# Designing a minibinder for an ImmA/IrrE protease

A helical glutamate, followed by two leucines, stands out on the surface considered here. It belongs to the target, an ImmA/IrrE family metallo-endopeptidase from Corynebacterium.

Target sequence: MGITVEDDYHGHLHPGDLGGYIHHNRLILLDPTLGAVNRRCTLAHELAHAIRGDIPSGNPHFDARAERAADQIAAELLISPTEYAAAETIYGPHTGAIARELGVTTHLLTVWRELFERARA

Starting binder, 81 residues: MSRLEEYRKKLYDAYDNNDIEGFRKAFKELISLYDDPDVDPDEAMDVLMDVGYDIVENPAKYVSPEDLEEFNEIRRERRRR

In silico complex, binder last:
């Protein structure tokens, strides 16, 4: 595979970015200040880019769709329907409580719920 | 057996038995171990990528039929571009 993960101590990430995937280097960069949950979700998101072989196009519309796809894959990688159902039984539909229980960000949980709810419709 | 090798075995056993939920649960646990100081990060990344590719290449094994249709619709839109 040849994928390497490095913490971005030298500021190669754009301001505000939690991570990045550089396809020509086979490199994932992570913001070194991330807490454990953010780091897990960011790594899964960048793994999704690595799996897809994503390269920034420079076109905002194409790049936004690639980010959405990476979020969807990351959500599928990290969230089990069985674990979600158990958490929802305990906490109801409270997004924050479920996200804490599952160890993911509320953003990825929201992405996952949208996919799951649309699939059931 | 190391913790990483235990997760590799869990993932491939789940894969071979079409245990979609077991596979995702184990993958989530594996990715949480990436920062464990007792785990070789290069070895962990190799396992994560191998399994990630299996998920993406074989979505019917890892998603409900309903989720699969949504995932395929996204893929078809990309090919049209």
């Amino acid at each position: 595979m040849g994928i390497t993960v490095e913490d971005d101590y030298h500021g190669h990430l754009h301001p505000g970015d939690l991570g990045g995937y550089i396809h020509h280097n086979r490199l994932i960069l992570l913001d070194p200040t991330l807490g454990a949950v953010n780091r897990r979700c960011t790594l899964a998101h960048e793994l999704a880019h690595a799996i897809r072989g994503d390269i920034p196009s420079g076109n905002p519309h194409f790049d936004a769709r690639a980010e959405r796809a990476a979020d969807q894959i990351a959500a599928e990688l990290l969230i089990s329907p069985t674990e979600y159902a158990a958490a929802e039984t305990i906490y109801g539909p409270h997004t924050g409580a479920i996200a804490r229980e599952l160890g993911v960000t509320t953003h990825l949980l929201t992405v996952w719920r949208e996919l799951f709810e649309r699939a059931r419709a | 057996m190391s913790r990483l090798e235990e997760y590799r075995k869990k993932l491939y056993d789940a894969y071979d038995n079409n245990d979609i939920e077991g596979f995702r649960k184990a993958f989530k646990e594996l990715i949480s171990l990436y920062d464990d100081p007792d785990v070789d990060p290069d070895e962990a990344m190799d396992v994560l990528m191998d399994v990630g590719y299996d998920i993406v290449e074989n979505p019917a094994k890892y998603v409900s039929p309903e989720d699969l249709e949504e995932f395929n619709e996204i893929r078809r839109e990309r090919r049209r571009r």

All structures and binding effects here are computed by a model, not measured in a laboratory. Each step alters the reference, the best design so far. Residues are the binder's unless marked "target".

## Step 1: D46→L

The starting binder has no reliable placement on the target. What does replacing the acidic D46 in helix 3 with leucine do?

Prediction: The replacement is damaging. The placement stays uncertain, so contacts offer no explanation.

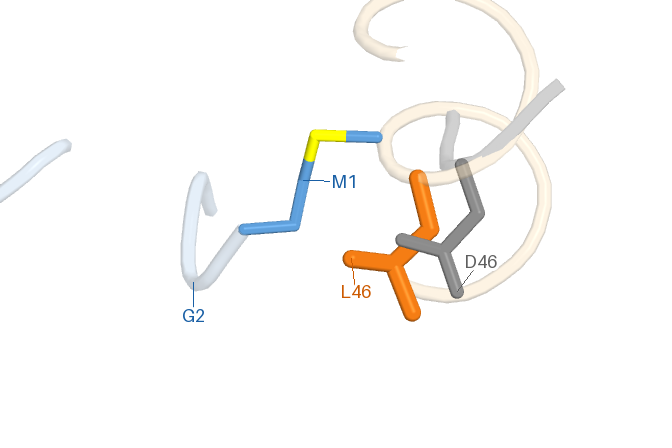
D46→L near target M1 and G2, with the old side chain gray, the new orange and target residues blue. In every panel, a dashed line is a polar contact in that particular model; a bond that most other predictions lack is treated as absent in the text.

## Step 2: R24→Q + I74→M

Neither R24 (helix 2) nor I74 (helix 4) has dependable contacts. How do glutamine and methionine fare?

Prediction: They are tolerated, scoring about the same. The binder remains unplaced and the reference stands.

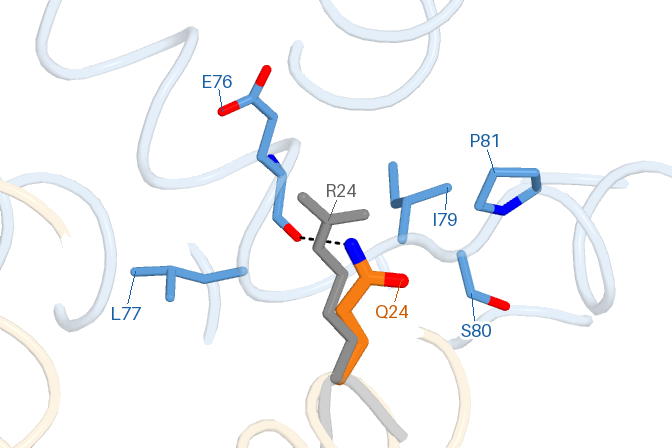
R24→Q near target E76, L77 and S80.

## Step 3: G52→I + D54→E + D67→T

G52 and D54 lie in helix 3 and D67 in helix 4, all without established partners. What follows?

Prediction: This design is far superior by the score and becomes the reference. I52 nestles against target L47, I51 and L77, T67 hydrogen-bonds to target E76, and E54 has no lasting contact. Covering a hydrophobic patch and removing an acid near a glutamate probably both help.

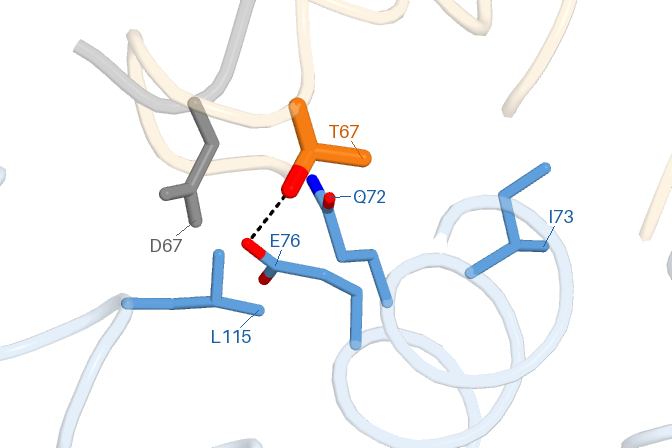
D67→T with target Q72, I73, E76 and L115.

## Step 4: E21→R + S64→T + E66→D + E73→V

E21 (helix 2) hydrogen-bonds to target S80, loop residue S64 to target E76, and E66 (helix 4) pairs with target R118. E73 has no steady partner. What happens?

Prediction: Predicted affinity decreases sharply and the placement becomes unreliable. Three polar contacts are disturbed together, so no single cause emerges.

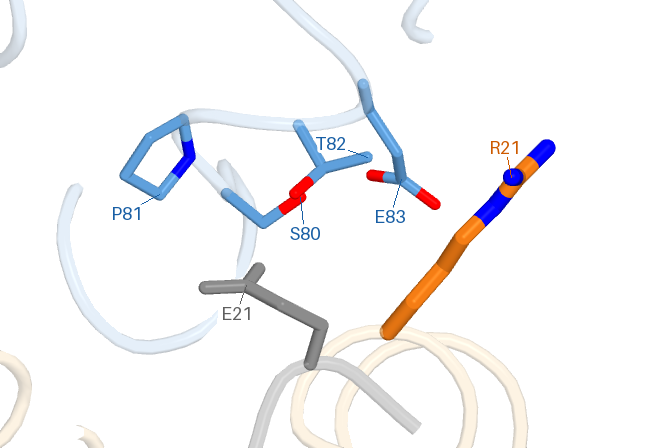
E21→R with target S80, P81, T82 and E83.

## Step 5: T67→D

T67 touches and hydrogen-bonds to target E76. How does aspartate compare?

Prediction: It is severely damaging. The binder shifts, D67 only grazes target R52, and S64 loses its bonds to target E76. This lone replacement shows that position 67 matters, plausibly because two carboxylates repel.

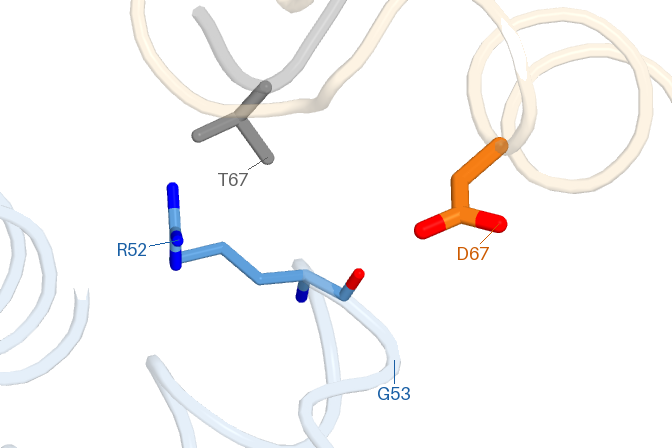
T67→D with target R52 and G53.

## Step 6: I31→P + M45→Y + Y53→R + E66→D

I31 (helix 2) covers target R40, L43, A44, L47 and L78. In helix 3, M45 meets target I3 and V5, and Y53 target M1 and I51. E66 pairs with target R118. What results?

Prediction: The variant is inferior by the score. In a shifted pose, Y45 bonds to the backbone of target V5, but P31 hardly reaches the target and R53 and D66 lose contact. Proline may also distort the helix.

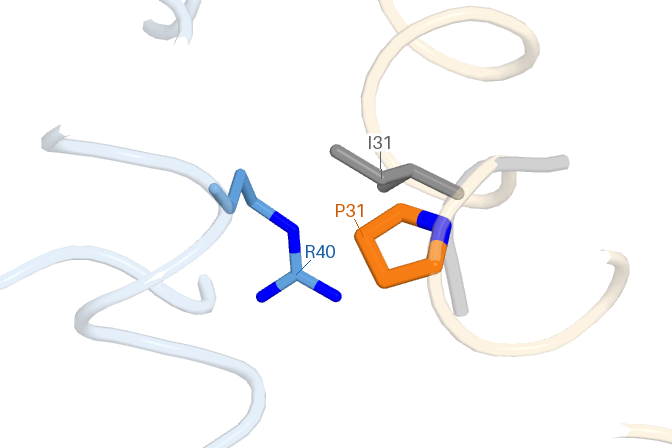
I31→P with target R40.

## Step 7: M49→T + Y53→D

In helix 3, M49 rests on target I3, and Y53 on target M1 and I51. How do smaller, polar residues fare?

Prediction: Predicted affinity decreases. The binder moves, T49 merely brushes target I3, and D53 bonds to the backbone of target G2, probably a poor exchange for hydrophobic packing.

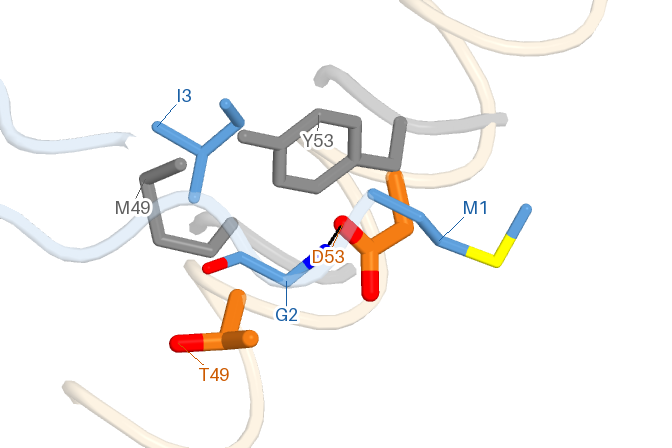
M49→T + Y53→D with target M1, G2 and I3.

## Step 8: E21→L + I31→L + S32→D + N72→D

E21 contacts target S80 through T82, I31 covers the patch around target L43, S32 grazes target R40, and N72 has no steady partner. What is the effect?

Prediction: The set is advantageous and becomes the reference. L21 lies against target T82 and E83, L31 against target R40 and L43, and D72 stays free. D32 forms a salt bridge with target R40, a likely but unisolated contributor.

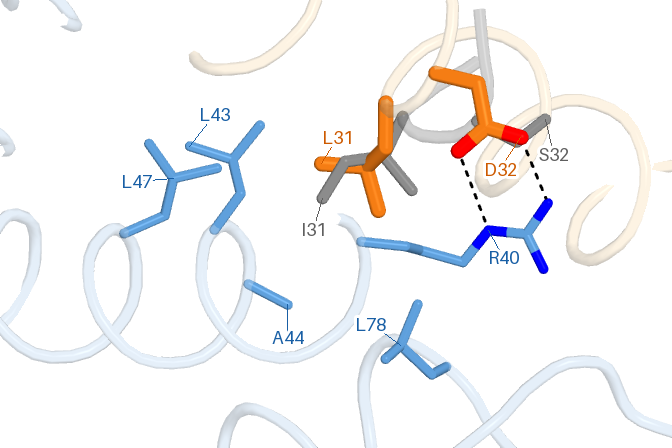
I31→L + S32→D with target R40, L43 and L47.

## Step 9: K28→M + V56→W + Y62→K

K28 (helix 2) bonds to the backbone of target L78 and L102 and pairs with target E83. V56 skims target I51, and loop residue Y62 rests on target P81. What follows?

Prediction: The variant is far inferior by the score. W56 reaches target I73 and M28 touches target R40 and G103, but K62 scarcely makes contact. Losing lysine's polar bonds and tyrosine's ring may both cost.

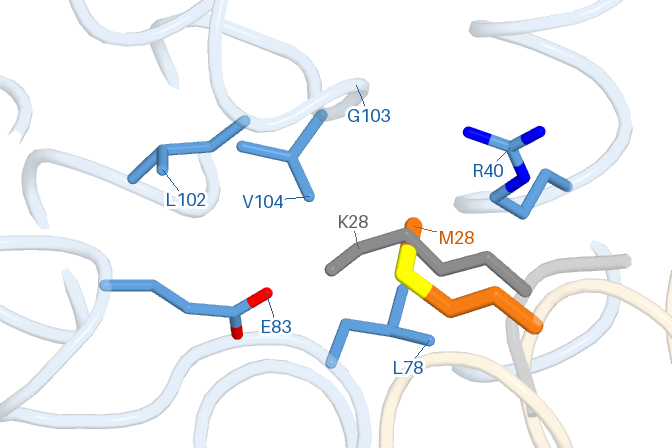
K28→M with target R40, L78, E83 and L102.

## Step 10: D32→Q + M45→W + I52→Y

D32 pairs with target R40, M45 touches target I3 and L47, and I52 sits among target L47, I51 and L77. How does this trio fare?

Prediction: It is severely damaging, leaving no trustworthy pose. Two large rings may overcrowd the patch, and glutamine cannot form a salt bridge.

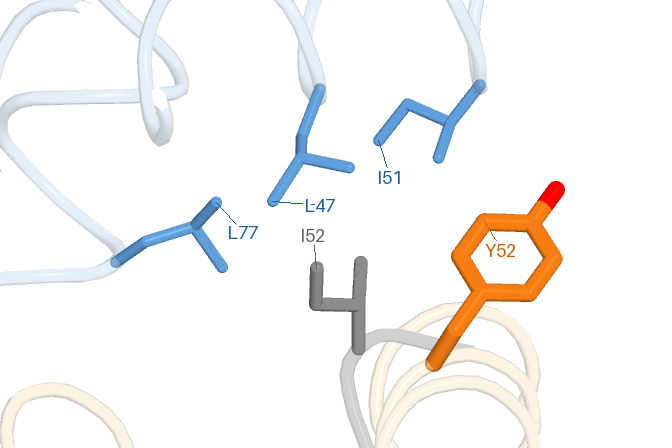
I52→Y with target L47, I51 and L77.

## Step 11: I55→V

I55 in helix 3 only brushes target L77. What does removing one carbon do?

Prediction: Predicted affinity increases, and the reference adopts V55. Valine settles against target L77, suggesting that the smaller side chain fits better.

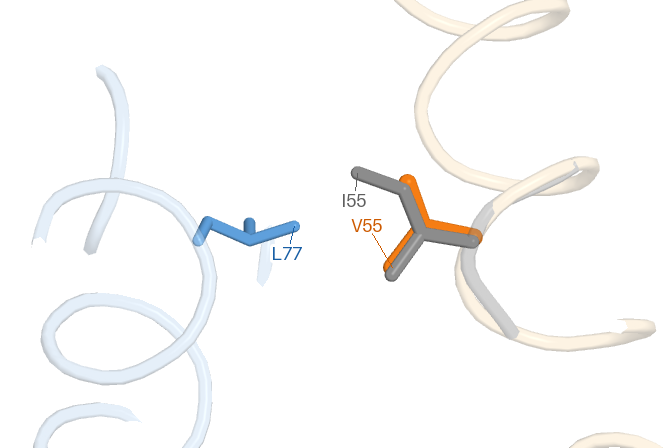
I55→V with target L77.

## Step 12: K28→H + Y34→H

K28 binds target E83 and the backbone of target L78 and L102. Y34 (helix 2) touches target V5 and bonds to its backbone. How do two histidines compare?

Prediction: The pair is superior by the score and is carried forward. H28 keeps the bond to target L78 and adds one to target R40, while H34 touches target V5 and L43. Compact polar rings may allow closer packing, as L31 now reaches target A44.

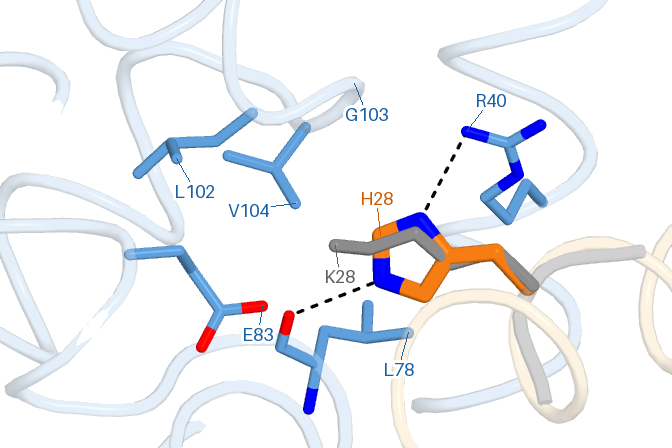
K28→H with target R40, L78, E83 and L102.

## Step 13: R24→H + M45→I + M49→K + Y62→M

R24 pairs with target E83, M45 and M49 cover the hydrophobic stretch from target I3 to target I51, and Y62 lies on target S80 and P81. What results?

Prediction: The combination is damaging. H24 bonds to the backbone of target L77 and I45 stays well packed. The lost salt bridge, K49's withdrawal from target L47 and A50, and M62's faint contact probably outweigh this.

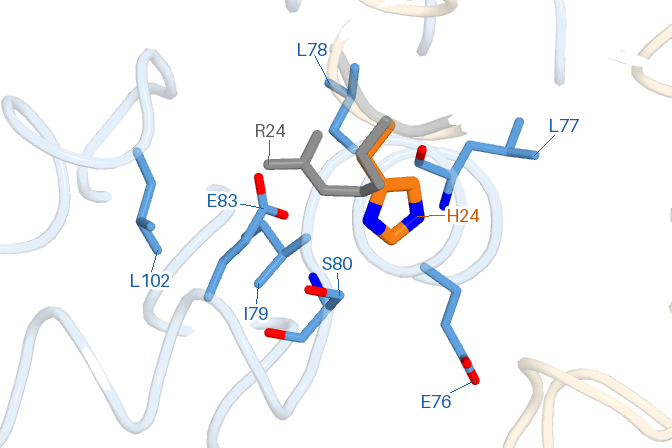
R24→H with target L77, L78, S80 and E83.

## Step 14: H34→Y + S64→N + E66→K

H34 touches target V5 and L43, S64 bonds to target E76 through both backbone and side chain, and E66 pairs with target R118. What happens?

Prediction: Predicted affinity decreases greatly. Y34 loses target L43, and N64 turns its side chain toward target L115. K66 puts positive charge beside target R118, a plausible source of repulsion.

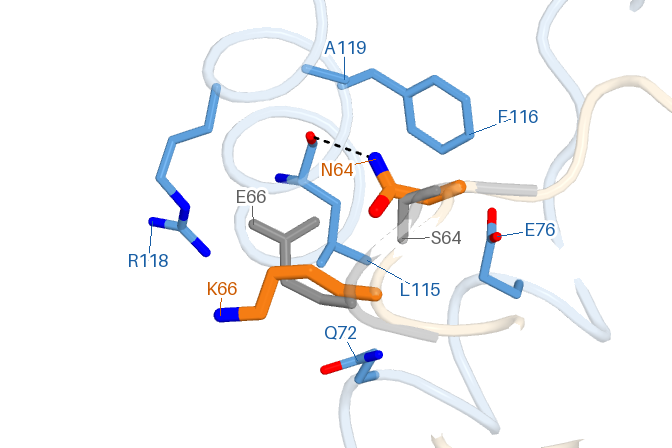
S64→N + E66→K with target E76, L115 and R118.

## Step 15: H28→F + L31→Y + Y62→F

H28 bonds to target R40 and L78, L31 meets target R40, L43 and A44, and Y62 rests on target S80 and P81. How do these aromatics fare?

Prediction: They are far inferior by the score, with no dependable placement. Phenylalanine cannot make histidine's hydrogen bonds, and Y31 may be too bulky.

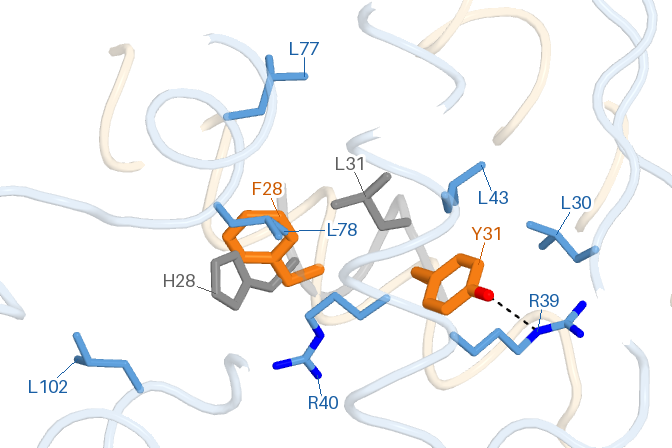
H28→F + L31→Y with target R40, L43 and L78.

## Step 16: L21→F

L21 lies against target T82 and E83. What does a ring do here?

Prediction: It is tolerated, with essentially no change, and the reference keeps leucine. F21 touches the same residues, suggesting room for either shape.

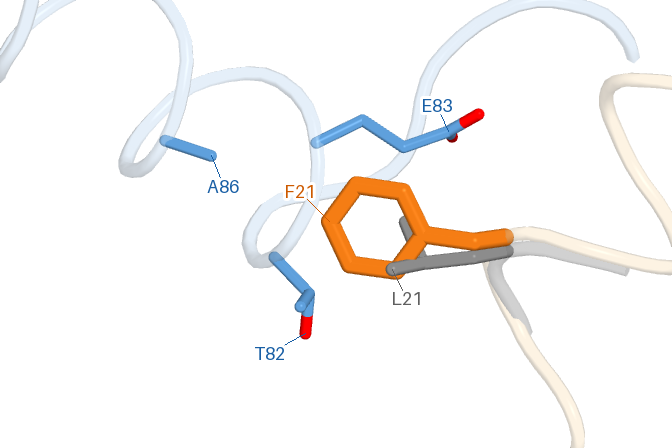
L21→F with target T82, E83 and A86.

## Step 17: F27→L + V55→T + E66→M

F27 (helix 2) covers target L77 and L78, V55 touches target L77, and E66 pairs with target R118. What follows?

Prediction: The variant is inferior by the score. The pose moves, L27 retains only target L77, and T55 and M66 lose contact. Thinner packing and the missing charge pair are likely causes.

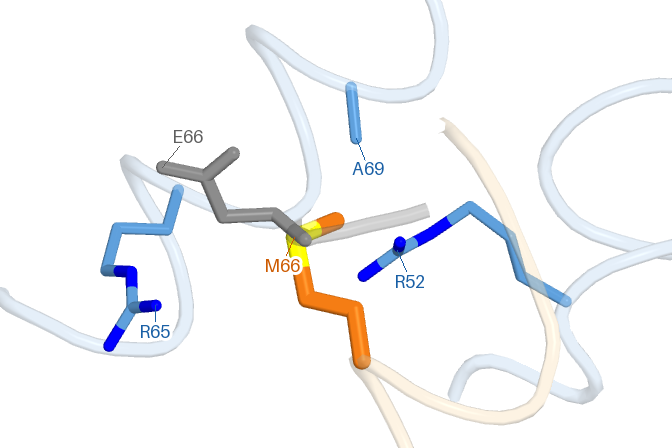
E66→M with target R52, R65 and A69.

## Step 18: R24→K + D32→G + P41→A + E70→Q

R24, D32 and E70 (helix 4) form salt bridges with target E83, R40 and R52, respectively. P41 grazes target V5. What is the effect?

Prediction: The set is severely damaging. K24 turns to the backbone of target E76 and I79, G32 and A41 touch little or nothing, and Q70 keeps only target A69. Losing all three bridges probably explains much of this.

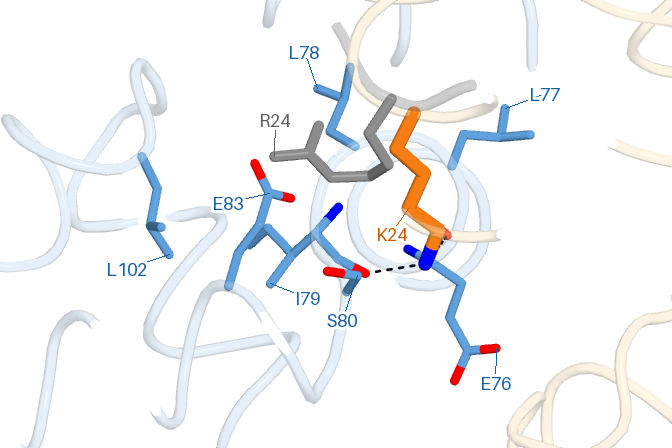
R24→K with target E76, I79 and E83.

## What the target wants

The best design comes from step 12 and carries the replacements of steps 3, 8, 11 and 12. It is far superior to the start by the score, with a confidently modelled interface.

Final binder: MSRLEEYRKKLYDAYDNNDILGFRKAFHELLDLHDDPDVDPDEAMDVLMDVIYEVVENPAKYVSPETLEEFDEIRRERRRR

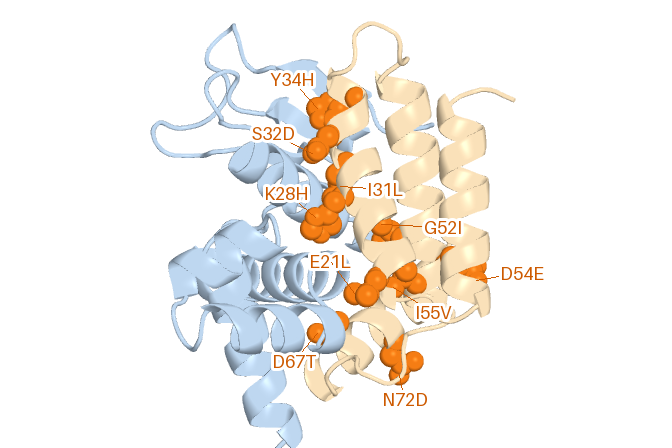
The final complex, with the target pale blue, the binder pale orange and side chains that differ from the start as orange spheres.

The predictions favor a hydrophobic center of F27, L31, M45, M49, I52 and V55 over target I3, V5, L43, L47, I51, L77 and L78. Around it they favor complementary charges: R24 for target E83, and D32, E66 and E70 for target R40, R118 and R52. Small hydrogen-bonding residues, S64 and T67, suit target E76. Histidines at 28 and 34 and tyrosines at 53 and 62 complete the favored surface, while position 21 accepts leucine or phenylalanine.

Single replacements support valine over isoleucine at 55 and warn strongly against aspartate at 67. Grouped replacements argue, less directly, against proline at 31, large rings at 31, 45 or 52, polar residues at 49 or 55, lysine at 66, and giving up the surrounding salt bridges.